Q: The site on this bacterial NUDIX hydrolase is mostly loops, where prolines and phenylalanines lie among charged side chains. How can a 64-residue minibinder cover the greasy parts while satisfying the polar ones?

The target is: MFTYKYPRPALTVDCAIFCKIKSIYHILLIQRANPPFQKLWAFPGGFVDIDEDIDAAAYRELKEETGFEGLALCQFKTYGKPDRDPRGRTVSVVYYAILESENLPIVKGEDDALKADWIPLNHLPELAFDHQKILSDLLDYLQF

The starting binder is: SDEEFIKAYGRAVQKFYAWWTEEASKARKAGDEEYMAELRRIFMEGEEFFGELEDLFEKWRESQ

A: Its two helices must supply both kinds of chemistry. All structures and binding outcomes here come from computation, not measurement. Each variant is compared with the template, the best design so far.

Q: Is G10Y with W20Q neutral as far as binding goes?

A: No, it's predicted to be very detrimental. In helix 1, G10 grazes target L40 and E126, while W20 rests on target D83 and P86. The variant has no reliable placement. Crowding at 10 or losing the ring at 20 could be responsible.

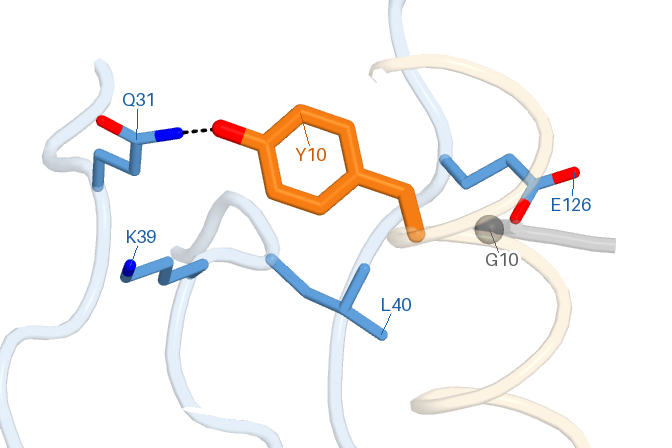
G10Y beside target Q31, K39, L40 and E126, with the old residue gray, the new orange and the target blue. Throughout, dashed lines are the polar contacts of just the one model drawn; the description keeps to bonds found in a majority of the models.

Q: True or false: F43L would outperform the template.

A: False, it's expected to underperform. F43, in helix 2, covers target P36, F37 and P86, whereas leucine reaches only P86. Binder Y9 and Q14 also lose hydrogen bonds to the target backbone. A broad aromatic face probably spans these rings better.

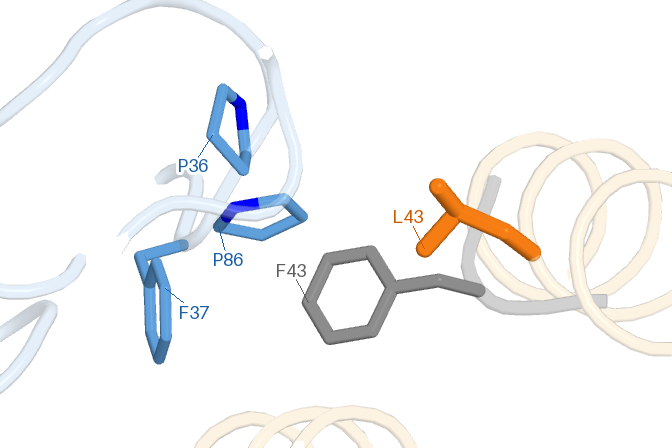
F43L with target P36, F37 and P86.

Q: Do Y17T, S25Q, F43M and D55N together favour or disfavour binding?

A: They strongly disfavour predicted binding. In the template, Y17 lies against target F37, R84, P86 and F129, S25's backbone hydrogen-bonds to target D83, and D55 pairs with target K39. No dependable pose remains. Removing the rings at 17 and 43 is a plausible cause, though no change is isolated.

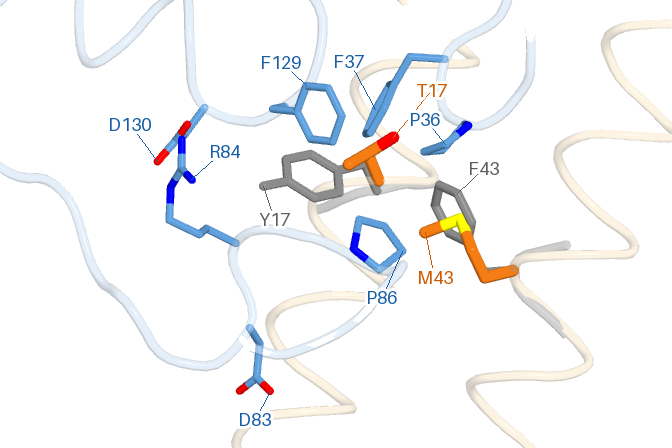
Y17T and F43M overlaid on the earlier pose, near target P36, F37, R84, P86 and F129.

Q: Is R28Q with F43L neutral?

A: No, it's computed to be very harmful. R28, in helix 1, touches target P82 and forms a salt bridge with D83. This variant cannot be placed confidently, unlike F43L alone, which suggests that R28's charge or reach matters.

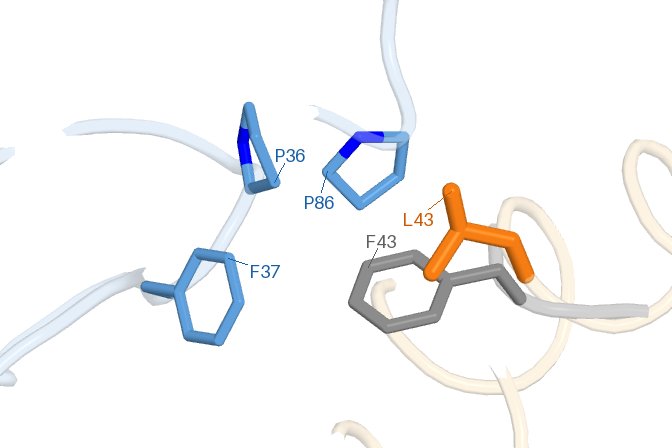
F43L overlaid on the earlier pose, with target P36, F37 and P86.

Q: True or false: G10N would beat the template.

A: False, it's predicted to fall far behind. Its position on the target becomes uncertain. Glycine has no side chain, so even asparagine may be too large beside target L40 and E126.

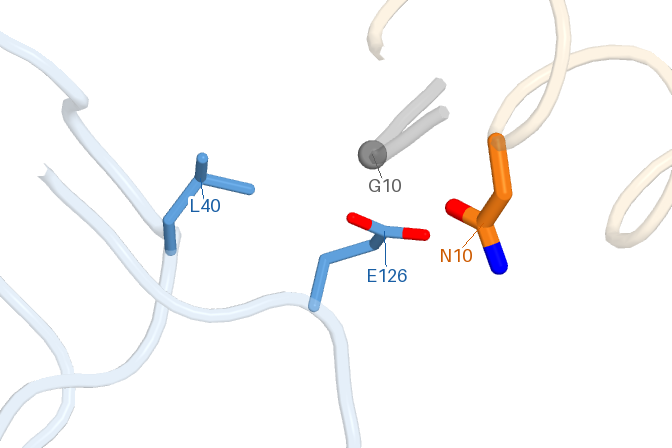
G10N beside target L40 and E126.

Q: Comment on whether Y17P, R28F, E47D and E58L favour binding.

A: They heavily disfavour it in the prediction, with no trustworthy pose. Proline may disrupt helix 1, phenylalanine cannot keep the salt bridge to target D83, and aspartate may fall short of the target F37 and Q38 backbone that E47 bonds to. Binder E58 has no steady contact to lose.

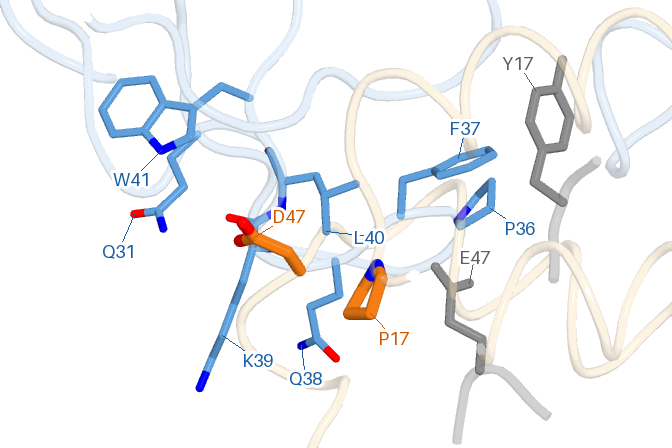
Y17P and E47D overlaid on the earlier pose, near target P36, F37, Q38 and L40.

Q: Is G10L a neutral change?

A: No, the modelled loss is large, and no clear pose emerges. Leucine might seem to suit target L40, but aromatic, polar and aliphatic replacements have all fared badly here, suggesting a lack of room.

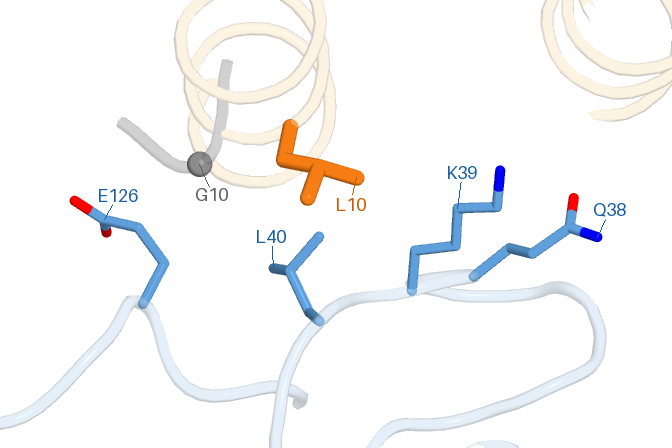
G10L with target Q38, K39, L40 and E126.

Q: True or false: V13A with T21Q would outperform the template.

A: False, it's expected to do worse. In helix 1, V13 touches target F37 and L40, while alanine keeps only L40. Q21 hydrogen-bonds to the backbone of target D83, which T21 only brushes, but binder R11 leaves target E126. The lost packing may outweigh the new bond.

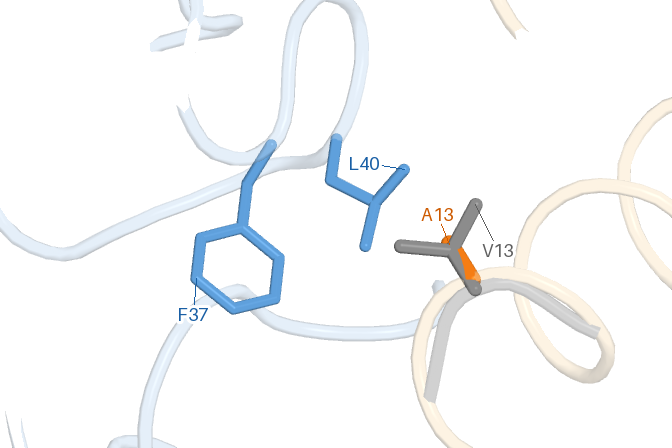
V13A with target F37 and L40.

Q: Does Y9F with A24L favour or disfavour binding?

A: It sharply disfavours computed binding, leaving the pose unresolved. Y9, in helix 1, leans on target L40 and hydrogen-bonds to the Q38 backbone, while binder A24 sits against target D83. Losing the hydroxyl could hurt, as could pushing leucine against a carboxylate.

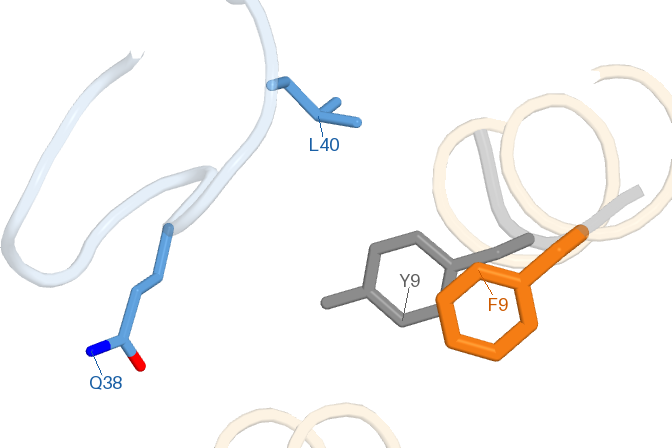
Y9F with target Q38 and L40.

Q: Is E54W neutral for binding?

A: No, it's predicted to be highly beneficial, and this variant replaces the start as the template. E54, in helix 2, lies against target K39 and forms a salt bridge with it. Tryptophan keeps only the packing, perhaps covering lysine's hydrocarbon stem better. Binder Q14 gains target F37, and binder Y17 trades target R84 for P36, while binder Y9 loses its hydrogen bond.

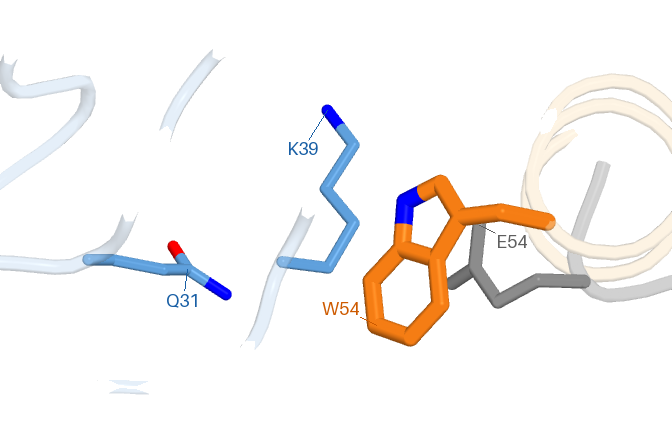
E54W with target Q31 and K39.

Q: True or false: Y9W with R28K would improve on this template.

A: False, it's modelled as far worse, with no reliable placement. Y9 now rests on target K39 and L40, where tryptophan may be too bulky. Lysine keeps R28's charge but may meet target D83 less well. Either could be responsible.

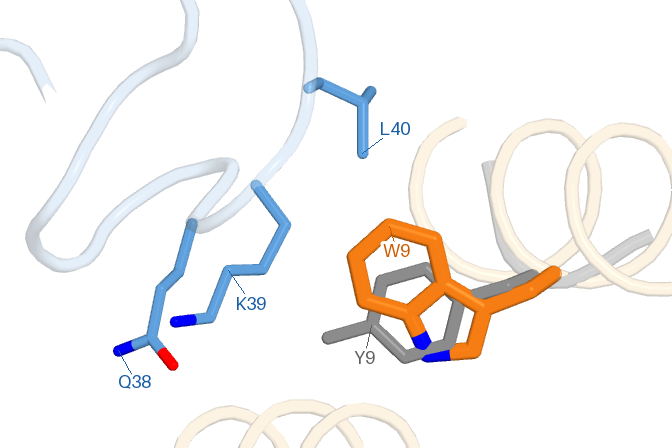
Y9W with target Q38, K39 and L40.

Q: Comment on whether Y9F with Q14E favours binding.

A: It greatly disfavours predicted binding, and the pose is uncertain. Q14, in helix 1, touches target F37 and E126 and hydrogen-bonds to the L127 and F129 backbone. Glutamate loses the amide donor and brings negative charge near target E126. That may explain it, but Y9F also appears in an earlier poor variant.

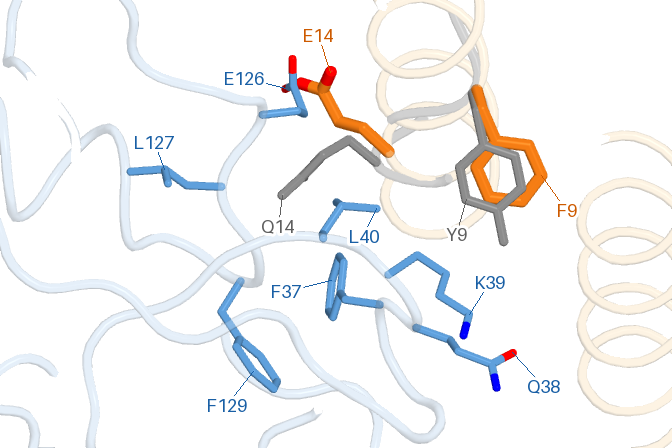
Q14E and Y9F overlaid on the earlier pose, near target F37, L40, E126, L127 and F129.

Q: Is V13A with E62A neutral?

A: No, it's computed to be beneficial, and both changes enter the template. A13 again keeps target L40 and loses F37, and binder position 62 has no steady contact either way. Binder Y9 and Y17 regain backbone hydrogen bonds to target Q38 and R84, though other packing is lost. The contacts don't clearly explain the gain.

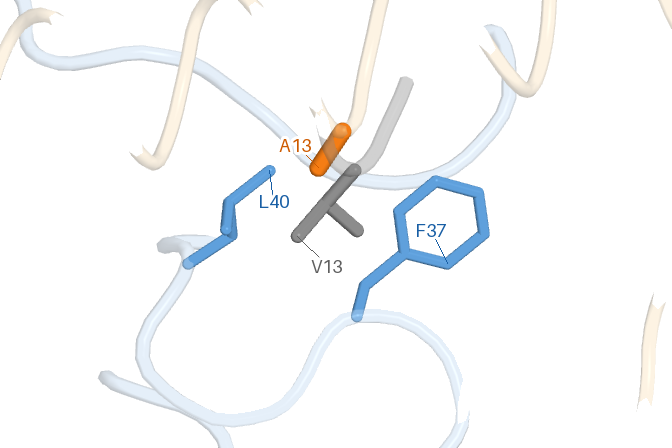
V13A beside target F37 and L40.

Q: True or false: A13V, E47M, W54Y and D55E together would outperform the template.

A: True, they're predicted to, and all are carried forward. V13 recovers target F37. M47 keeps target P36 and exchanges a backbone hydrogen bond to F37 for packing against it. Y54 stays on target K39, and E55 hydrogen-bonds to target Q38, where D55 has no steady partner. Better nonpolar coverage and longer reach may both help, but the credit can't be divided.

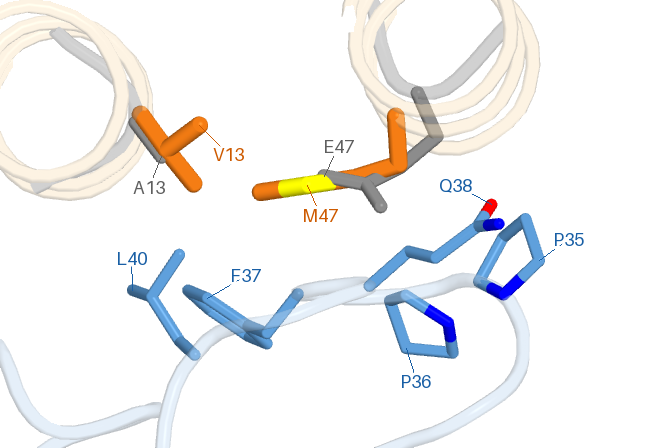
E47M and A13V with target P35, P36, F37, Q38 and L40.

Q: Does G51Q favour or disfavour binding?

A: It disfavours modelled binding. G51, in helix 2, only skims target Q38. Glutamine presses on target P35 and Q38, but binder M47 loses target F37 and binder E55 loses its hydrogen bond. The added side chain seems to displace more useful contacts.

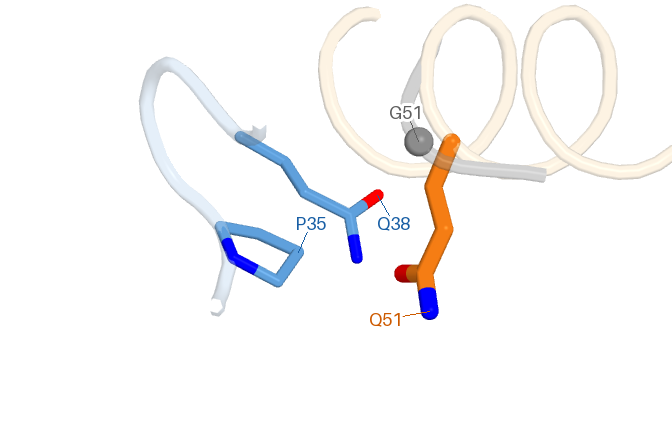
G51Q with target P35 and Q38.

Q: Is the combination of Y17L, M44Q, E55P and E58W neutral?

A: No, it's expected to be very detrimental, with no dependable pose. Leucine removes Y17's ring and its hydroxyl, while proline cannot keep E55's bond to target Q38 and may distort helix 2. M44 and E58 only graze target R87 and K39, respectively, so they seem less likely causes.

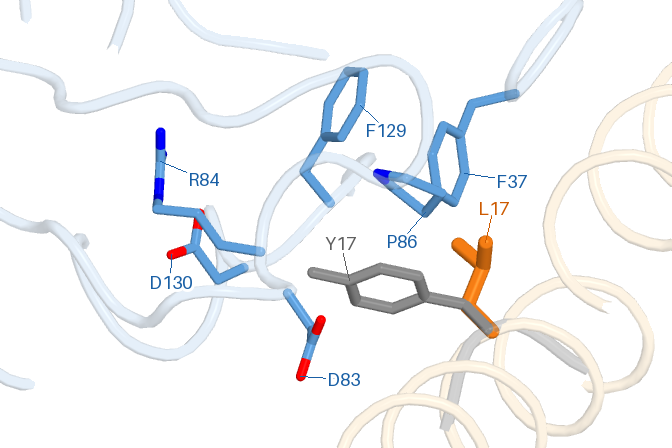
Y17L overlaid on the earlier pose, near target F37, R84, P86 and F129.

Q: True or false: Q14W would beat the template.

A: False, it's predicted to underperform. Tryptophan hydrogen-bonds to target Q132 but gives up glutamine's bonds to the target L127 and F129 backbone. A slim amide, able to both donate and accept, probably suits that loop better.

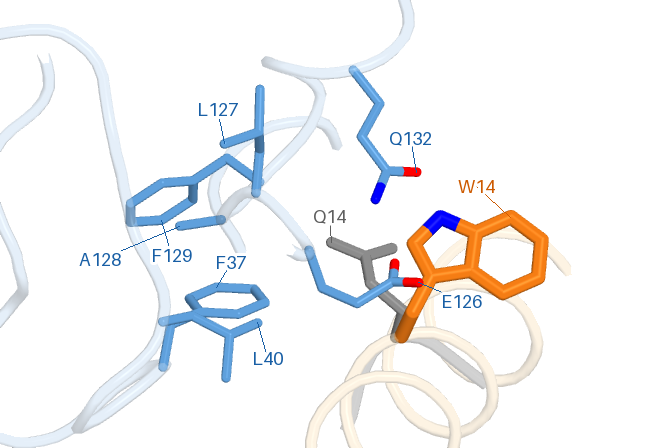
Q14W with target E126, L127, F129 and Q132.

Q: Comment on whether F43R with M47W favours binding.

A: It strongly disfavours computed binding, and no convincing placement appears. F43 and M47 both cover target P36 and F37. Arginine would put charge on that nonpolar patch, and tryptophan may overfill it.

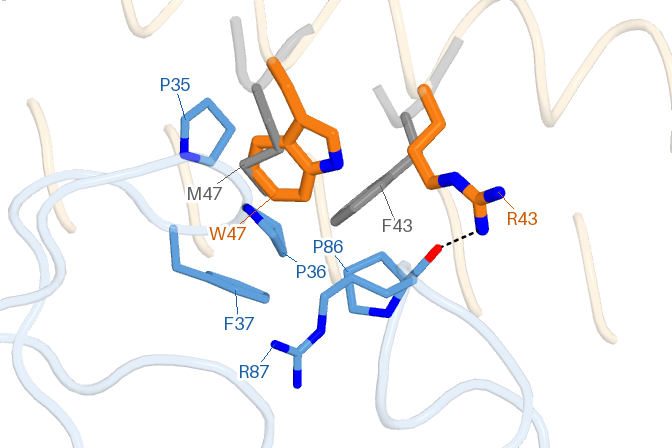
M47W and F43R with target P35, P36, F37, P86 and R87.

Q: Which design comes out best overall?

A: The one carrying E47M, E54Y, D55E and E62A relative to the start. It's predicted to bind far better than the starting binder, with a confidently modelled interface.

Its sequence is: SDEEFIKAYGRAVQKFYAWWTEEASKARKAGDEEYMAELRRIFMEGMEFFGELYELFEKWRASQ

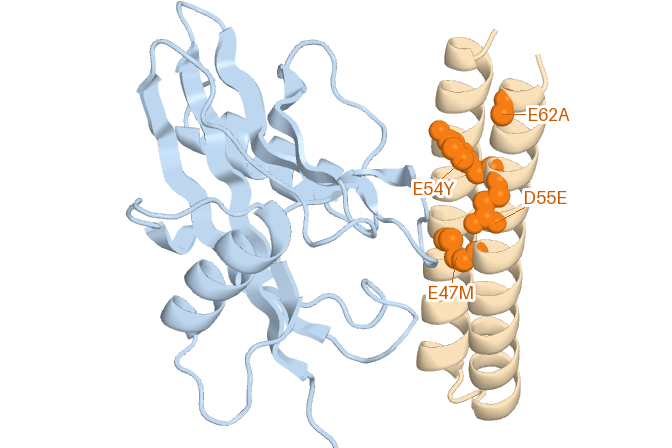
The whole final complex, with the target pale blue, the binder pale orange and side chains that differ from the start as orange spheres.

Q: What does this target want from a binder?

A: The predictions favour nonpolar cover over target P36, F37, L40 and P86, supplied by the binder's aromatic Y9, Y17 and F43 together with V13 and M47. Alanine can also serve at 13. Against target K39, they prefer an aromatic residue at binder position 54 to a salt-bridging glutamate.

Around that core, they favour keeping well-placed polar partners: binder Q14 for the target L127 and F129 backbone, R28 for target D83, and Y9 and E55 for target Q38. The evidence is most direct for binder positions 10, 14, 43, 51 and 54, where single changes isolate the effect.

They argue against adding side chains at G10 or G51, replacing F43's ring, or exchanging Q14's amide for bulk. Less certainly, since those changes come in groups, they also disfavour prolines within the helices and positive charge on the nonpolar patch.